# Chemical requirements of an antibody interface on a tetratricopeptide repeat protein

A binder to this tetratricopeptide repeat protein from Phycisphaerae must fit a largely helical surface where small residues and exposed tyrosines lie among charged side chains. The problem is to cover the nonpolar patches while supplying partners for the polar groups beside them. Nothing here was tested at the bench: all structures and effects on binding are computed.

Target sequence: MSERIEQLQKLLETDPNDPFCLYGLAQEYGKEDDHEQAVAWYDRTLEADANYCYAYYHKAKSLDELDRTEEARETLERGIERAQAVGDEKALGELAGYLDALT

Starting antibody Fv: VH: QVQLQQSGAEVKKPGESLKISCKGSGYSFTGSSIGWVRQMPGKGLEWMGIIFQRAGVIRYSPSFQGQVTISADKSISTAYMQWSSLKASDTAMYYCARLSYRHRPGDYDPSLHGYDIWGQGTMVTVSS VL: DIQMTQSPSTLSASVGDRVTITCRASQSIEDYLAWYQQKPGKAPKLLIYQASNLQSGVPSRFSGSESGTEFTLTISSLQPDDFATYYCQQVYNTRHTFGQGTKLEIK

Backbone model:
């Protein structure tokens, strides 16, 4: 358990649905190669903010690391829809590029 | 070997339609995003547009929006550019190119790298 | 749209010279900048991606750097094969604009 994970969990005691904290926690688990936990916390992030475009990207990356490639594809497709809906062209290009590159 | 093979040179008259092709080989074509670039005689490179094949997303340069149509046929690994009515000002070399994509090491943000594989070009000449 | 302004338009140099070409973006594009080399009658060739990374097979005399919205392509010791036109391109979003090009000519 990293010290950073403990810090983020403590901040979530104050605001359990803060998308920044939820996303940060997912990122920390990803850095530790705990992709199961990373995916779960990206899901929590997206429950709090369905337009958190880079959460779709990183969730898909963790799913791909777990050999859950079909779920990664579906996650990227959802992220592309949301990026288009909110006009986030930077995220759109990266999500779409990853989807094309996904084996 | 990975390559993009474009259709041959075209000589057309104003008002005629044209569809040029870009066929990928040596890799999974459906796993690539294909951009199109115009180069008028003696001029620089102009980005025209891109197709993200799996996403079904197409984007055009504002200068080319409504002027051309980009498409692909995944079953034959081919991307297309199409004009419904050519103009003399469409005289140019047209390139297709593959967008390179890679993850940054670790859990970093994604990275688009630019166009790493280019077709040989299709010269289009439009004159009366 | 993101504008890419390249300078100089033409550069004359001799074999062995150190040359520098610059490209300025109209807004932040982070490191989403590529450099290309094009010789007459040929398709462009990718040299540099992510502002500073050499594409496979590109000689180490080529290098790229960035400072804010300004990007630099450097050739440390010019070779005869390097006389060509060079382009920068941003790939920050879904519309990948080129600079207008720099023609590198033999002095």
């Amino acid at each position: 358990m990293s010290e950073r994970i403990e810090q983020l969990q403590k901040l979530l005691e104050t605001d359990p649905n803060d998308p920044f904290c939820l996303y940060g926690l997912a990122q920390e688990y990803g850095k530790e190669d705990d992709h199961e936990q990373a995916v779960a916390w990206y899901d929590r992030t997206l429950e709090a903010d369905a337009n958190y475009c880079y959460a779709y990207y990183h969730k898909a990356k963790s799913l791909d690391e777990l050999d859950r490639t079909e779920e990664a594809r579906e996650t990227l497709e959802r992220g592309i829809e949301r990026a288009q809906a909110v006009g986030d062209e930077k995220a759109l290009g990266e999500l779409a590029g990853y989807l094309d590159a996904l084996t | 070997q990975v390559q993009l093979q474009q259709s041959g040179a075209e000589v057309k008259k104003p008002g005629e339609s044209l569809k040029i092709s870009c066929k990928g080989s040596g890799y999974s074509f459906t796993g690539s995003s294909i951009g199109w670039v115009r180069q008028m005689p003696g001029k620089g490179l102009e980005w025209m547009g891109i197709i993200f094949q799996r996403a079904g997303v197409i984007r055009y340069s504002p200068s080319f929006q409504g002027q051309v149509t980009i498409s692909a046929d995944k079953s034959i690994s081919t991307a297309y550019m199409q004009w419904s009515s050519l103009k003399a000002s469409d005289t140019a070399m047209y390139y297709c190119a593959r967008l390179s994509y890679r993850h940054r090491p670790g859990d970093y943000d994604p990275s688009l790298h630019g166009y790493d594989i280019w077709g040989q070009g299709t010269m289009v000449t439009v004159s009366s | 749209d993101i504008q890419m302004t390249q300078s100089p338009s033409t550069l004359s140099a001799s074999v062995g010279d150190r040359v520098t070409i610059t490209c300025r973006a109209s807004q932040s594009i982070e490191d989403y900048l590529a450099w290309y080399q094009q010789k007459p009658g040929k398709a462009p060739k990718l040299l540099i991606y992510q502002a500073s990374n050499l594409q496979s097979g590109v000689p180490s005399r080529f290098s790229g750097s960035e400072s804010g919205t300004e990007f630099t392509l450097t050739i440390s010791s010019l070779q005869p094969d390097d006389f060509a036109t060079y382009y920068c391109q941003q790939v920050y979003n879904t519309r990948h604009t080129f600079g207008q090009g720099t023609k590198l000519e033999i002095k």

Numbering is sequential along each chain. Initially, heavy CDR-H2 covers target Ala96, Gly97 and Asp100, CDR-H3 lies across target Tyr57 and Tyr98, and the light chain meets target Glu89, Lys90 and Glu94. Each variant is built on, and compared with, the incumbent, the best design so far.

## Heavy T30R + R59H

Heavy T30R + R59H is predicted to impair binding. Heavy Arg59 forms a salt bridge with target Glu89, which the shorter, mostly neutral histidine only grazes, and nearby packing on target Leu92 and Ala96 also disappears. Heavy position 30 remains marginal to target Asp100, so the lost charge pair is the likelier cause.

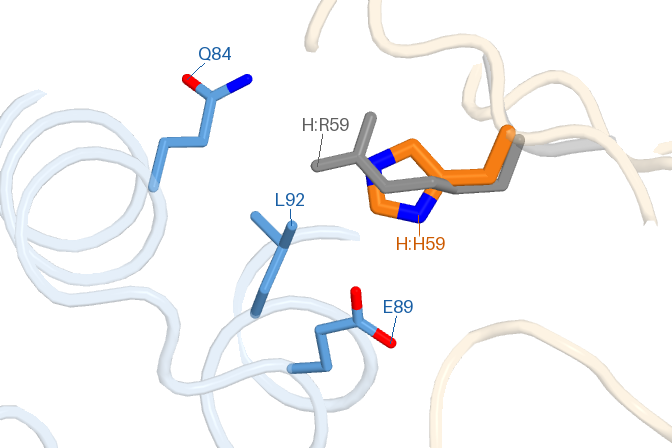
Heavy R59H near target Gln84, Glu89 and Leu92, with the old side chain gray, the new one orange and target residues blue. Throughout, dashed lines are the polar contacts of just the one model drawn; a bond that most other predictions lack is treated as absent in the text.

## Heavy F52N + light T94G

Heavy F52N + light T94G is far inferior by the score. Heavy Phe52 covers target Ala96 and Gly97, while light Thr94 hydrogen-bonds to target Glu89 and rests against Leu92. The variant cannot be placed reliably on the target, so its contacts are unknown, but both mutations remove packing surface.

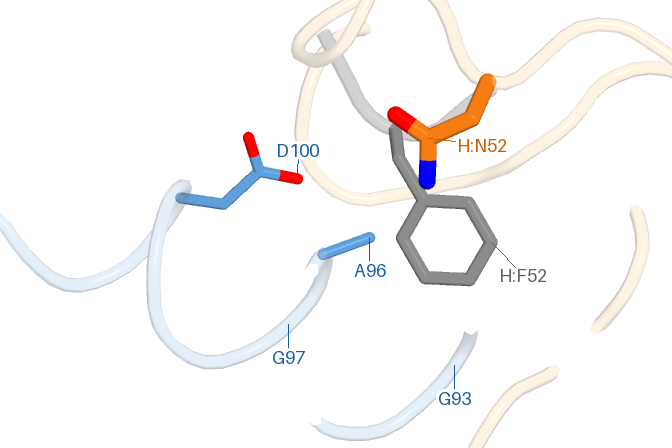
Heavy F52N with target Gly93, Ala96, Gly97 and Asp100.

## Heavy F52Y + D107S

Heavy F52Y + D107S is predicted to bind more tightly and becomes the incumbent. Heavy Tyr52 keeps the ring over target Ala96 and Gly97 and extends to Gly93, where the absence of a side chain plausibly leaves room. Heavy position 107 is peripheral before and after, although neighbouring Tyr108 now lies against target Lys61 and heavy Pro110 leaves target Tyr54. Either mutation could be responsible.

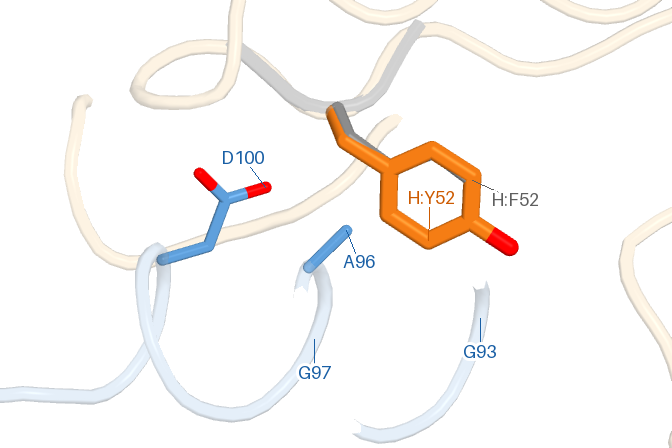
Heavy F52Y with target Gly93, Ala96, Gly97 and Asp100.

## Heavy R54W + light Y32E

Predicted binding is greatly impaired by heavy R54W + light Y32E. Heavy Arg54 hydrogen-bonds to the backbone of target Leu99, Asp100 and Leu102; tryptophan preserves the packing but loses these side-chain bonds. Light Tyr32 lies against target Lys90 and Glu94 and hydrogen-bonds to the latter, whereas glutamate puts a negative charge beside that acid. Both changes are plausibly costly.

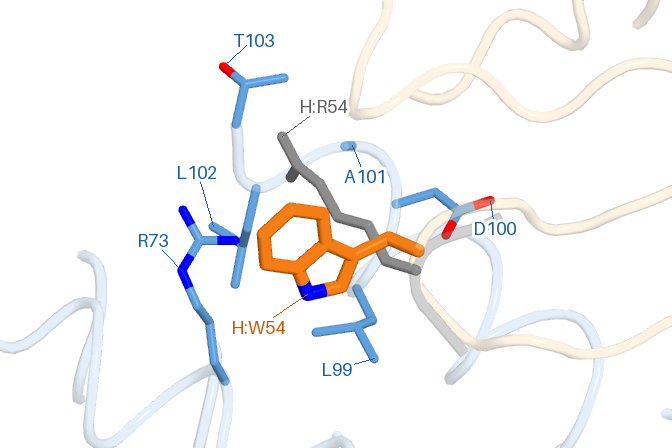
Heavy R54W with target Arg73, Leu99, Asp100, Ala101, Leu102 and Thr103.

## Heavy G31N + L112I

Heavy G31N + L112I is superior by the score, and both mutations are carried forward. In CDR-H3, heavy Ile112 settles against target Glu94, which leucine only brushes in the incumbent. Heavy Asn31, like the glycine it replaces, scarcely reaches target Asp100. Closer packing may contribute, but the contacts explain little.

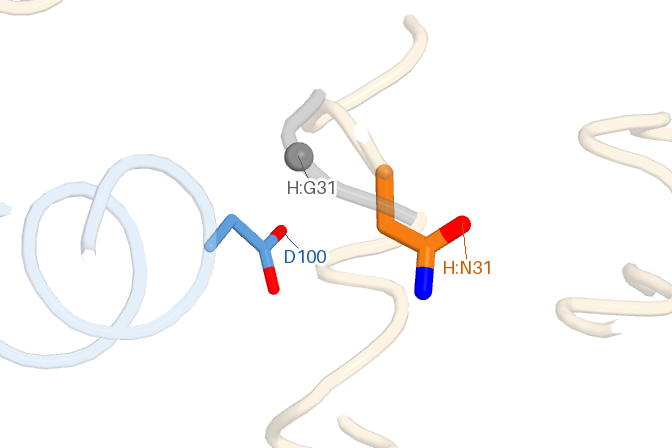
Heavy G31N beside target Asp100.

## Heavy A55P + Y101F

Heavy A55P + Y101F is predicted to improve binding and replaces the incumbent. Heavy Ala55 rests only on target Ala96, while proline also reaches Ile80 and Leu99, filling a nonpolar patch and perhaps stiffening CDR-H2. Heavy Phe101 gives up the hydrogen bond to target Tyr57 but keeps its packing on Tyr57, Glu94, Gly97, Tyr98 and Ala101. The hydroxyl thus appears dispensable, though its removal need not be the benefit.

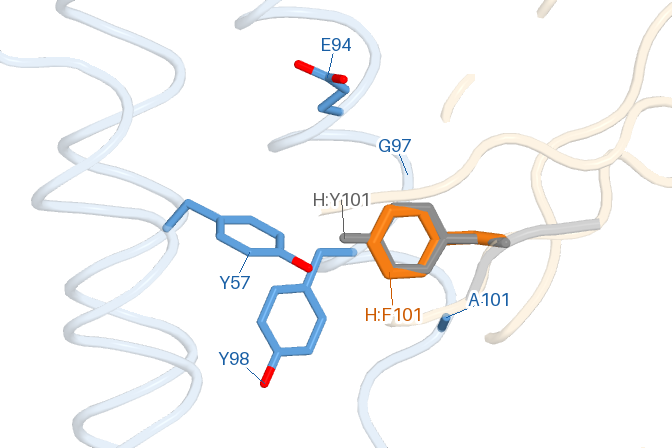
Heavy Y101F with target Tyr57, Glu94, Gly97, Tyr98 and Ala101.

## Heavy H103W + P110M

With heavy H103W + P110M, binding is predicted to be much weaker. Heavy His103 hydrogen-bonds to target Tyr57 and fits against Tyr57, Lys61 and Tyr98; tryptophan merely skims Lys61 and Glu65. Heavy Met110 trades proline's packing on target Tyr57 and Glu94 for a backbone bond to Tyr57 and contact with Tyr98. Heavy Asp109 also loses its bond to target His58, suggesting that the larger residues displace CDR-H3.

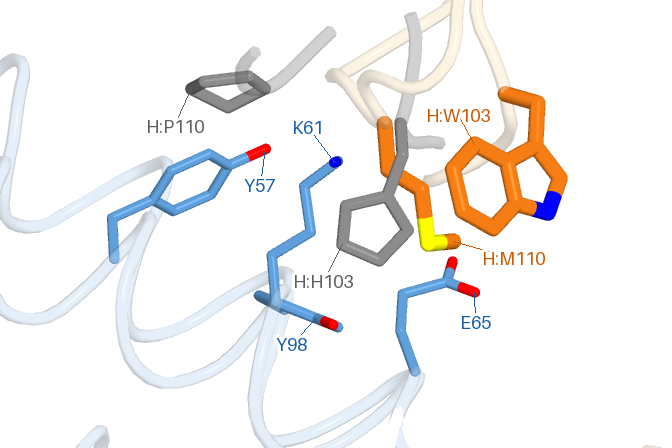
Heavy P110M and H103W with target Tyr57, Lys61, Glu65 and Tyr98, the old binder laid onto the new pose.

## Heavy S33E + P55E

Heavy S33E + P55E scores as far inferior, and no dependable complex emerges. Heavy Ser33 hydrogen-bonds to target Asp100, and heavy Pro55 occupies the nonpolar patch. In the incumbent's geometry, one glutamate would face a like charge and the other would be poorly solvated, either of which could account for the result.

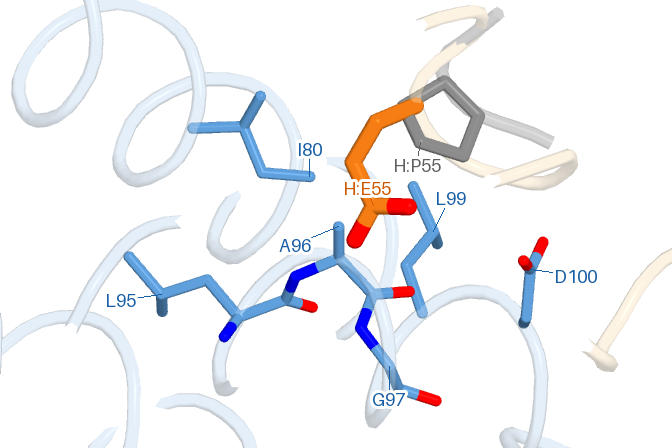
Heavy P55E laid onto the earlier design's pose, with target Ile80, Leu95, Ala96, Gly97, Leu99 and Asp100.

## Heavy S32H + light T94Y

A large impairment of binding is predicted for heavy S32H + light T94Y. Heavy position 32 stays at the fringe of target Asp100. Light Tyr94 lies against target Glu89 but loses threonine's hydrogen bond to it and the contact with Leu92. The site probably suits a short hydroxyl-bearing residue, although the histidine could also disturb its own loop.

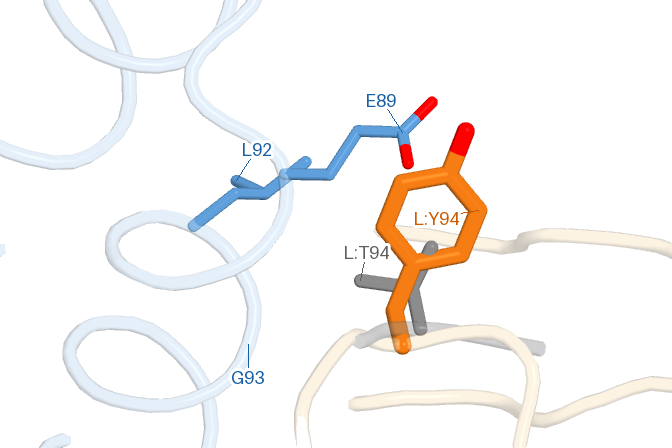
Light T94Y with target Glu89, Leu92 and Gly93.

## Light N93S + R95L

Light N93S + R95L leaves predicted binding essentially unchanged, and the incumbent stands. Light Ser93 largely relinquishes asparagine's contact with target Glu89, and light Leu95 loses arginine's salt bridge to the same residue. These losses may be tolerated because heavy Arg59 and light Thr94 remain available to that carboxylate.

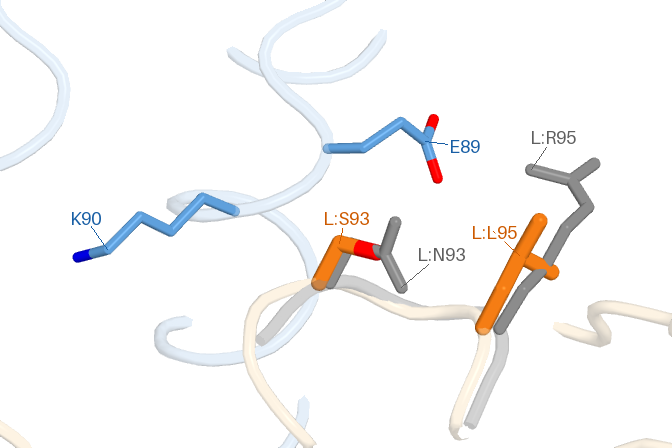
Light N93S and R95L with target Glu89 and Lys90.

## Heavy P55H + F101Y

Heavy P55H + F101Y is predicted to bind more weakly. Heavy His55 keeps contact with target Ile80 but leaves Ala96 and Leu99, instead meeting Glu77 and hydrogen-bonding to Glu81. Heavy Tyr101 restores the bond to target Tyr57 with unchanged packing. The added polar bonds apparently do not repay the uncovering of the nonpolar patch.

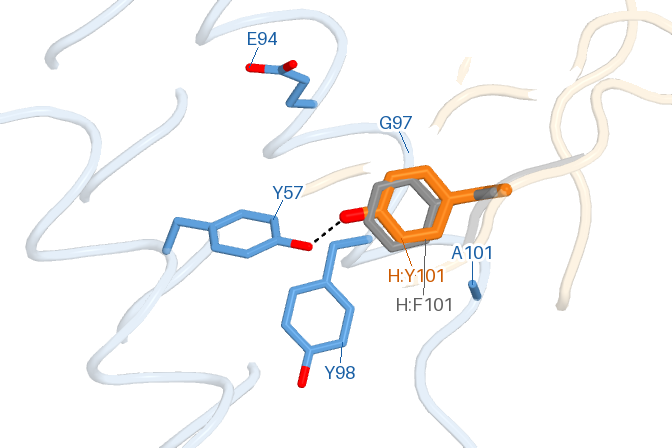
Heavy F101Y with target Tyr57, Glu94, Gly97, Tyr98 and Ala101.

## Heavy R54Q + R102N

By the score, heavy R54Q + R102N is inferior. Heavy Gln54 retains packing on target Leu99 and Asp100 and escapes the like charge of Arg73, but loses the bonds to the backbone of Leu99 and Leu102. Heavy Arg102 only grazes target Tyr57, and asparagine makes no lasting contact. Arginine's backbone bonds may therefore outweigh its repulsion.

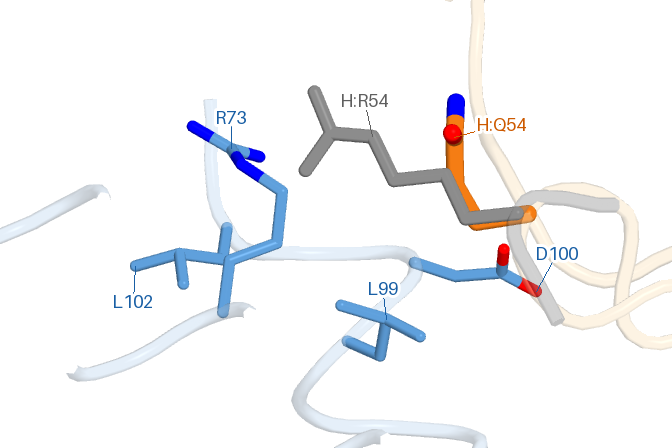
Heavy R54Q with target Arg73, Leu99, Asp100 and Leu102.

## Heavy R54S + V57A

Heavy R54S + V57A is predicted to impair binding severely. Heavy Ser54 gains a hydrogen bond to target Asp100 but, like tryptophan and glutamine, misses the backbone of Leu99 and Leu102. Heavy Ala57 forfeits valine's faint contacts with target Ile80, Gln84 and Leu92. The recurring loss implicates heavy Arg54, although it is never mutated alone.

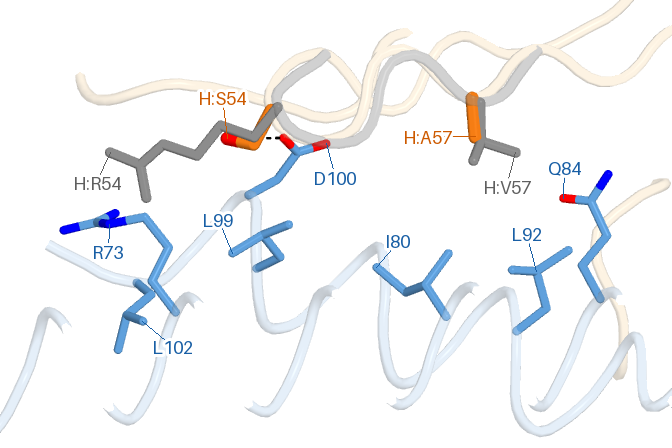
Heavy R54S and V57A with target Arg73, Ile80, Gln84, Leu92, Leu99, Asp100 and Leu102.

## Heavy F101Y + P110H

Much weaker binding is predicted for heavy F101Y + P110H. Heavy His110 keeps proline's packing partners, adds target Tyr54 and hydrogen-bonds to Glu94. Heavy Tyr101 bonds to target Tyr57 but leaves Glu94, while heavy His103 loses both its bond and its packing with Tyr57. The new contacts seem to come at the expense of the loop's existing fit.

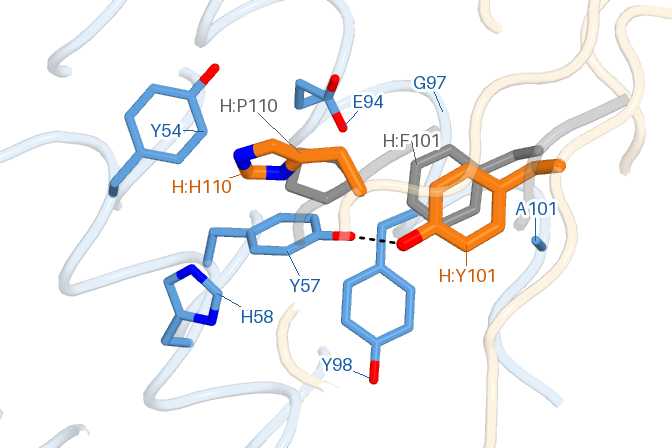
Heavy F101Y and P110H with target Tyr54, Tyr57, His58, Glu94, Gly97, Tyr98 and Ala101.

## Heavy N31W + H103Y

Heavy N31W + H103Y is markedly inferior by the score. Heavy position 31 remains peripheral. Heavy Tyr103 retains only target Lys61, losing histidine's hold on Tyr57 and Tyr98, and heavy Tyr108 loses its backbone bond to target Tyr57. As with tryptophan, a larger ring at heavy position 103 appears not to fit.

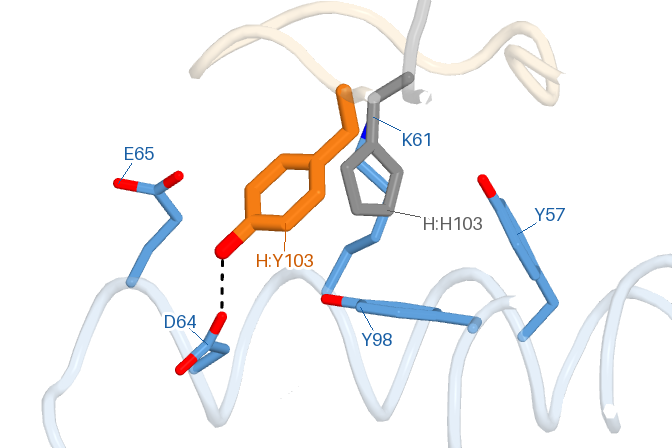
Heavy H103Y with target Tyr57, Lys61, Asp64, Glu65 and Tyr98.

## What the target asks of a binder

The best design carries heavy G31N + F52Y + A55P + Y101F + D107S + L112I and is predicted to bind far more tightly than the start, with a confidently modelled interface.

Final sequence: VH: QVQLQQSGAEVKKPGESLKISCKGSGYSFTNSSIGWVRQMPGKGLEWMGIIYQRPGVIRYSPSFQGQVTISADKSISTAYMQWSSLKASDTAMYYCARLSFRHRPGSYDPSIHGYDIWGQGTMVTVSS VL: DIQMTQSPSTLSASVGDRVTITCRASQSIEDYLAWYQQKPGKAPKLLIYQASNLQSGVPSRFSGSESGTEFTLTISSLQPDDFATYYCQQVYNTRHTFGQGTKLEIK

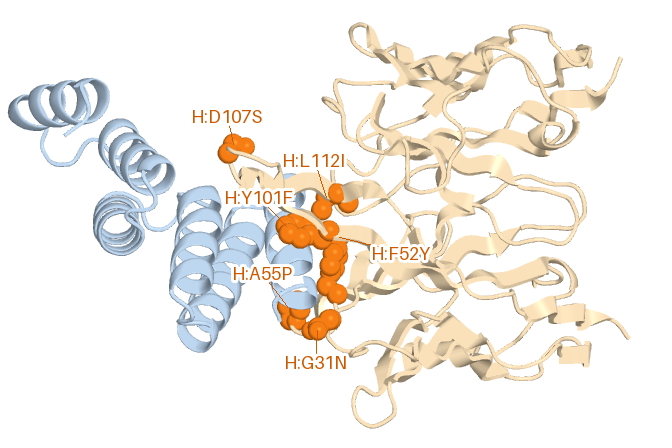
The final complex, with the target pale blue, the binder pale orange and side chains that differ from the start as orange spheres.

Because mutations come in pairs, individual preferences remain inferences. The predictions favor aromatic rings at heavy positions 52 and 101 over the small residues around target Gly97, and a compact nonpolar residue, proline, at heavy 55 against target Ile80, Ala96 and Leu99. Around target Tyr57, they favor heavy His103 and Pro110, with heavy Ile112 against target Glu94.

Among polar contacts, they favor heavy Arg54 for the target backbone at Leu99 and Leu102, heavy Ser33 for target Asp100, heavy Arg59 and light Thr94 for target Glu89, and light Tyr32 for target Lys90 and Glu94. Light positions 93 and 95 appear more permissive. The predictions disfavor acids facing target Asp100 or Glu94, polar residues on the nonpolar patch, and added bulk at heavy 103, heavy 110 or light 94.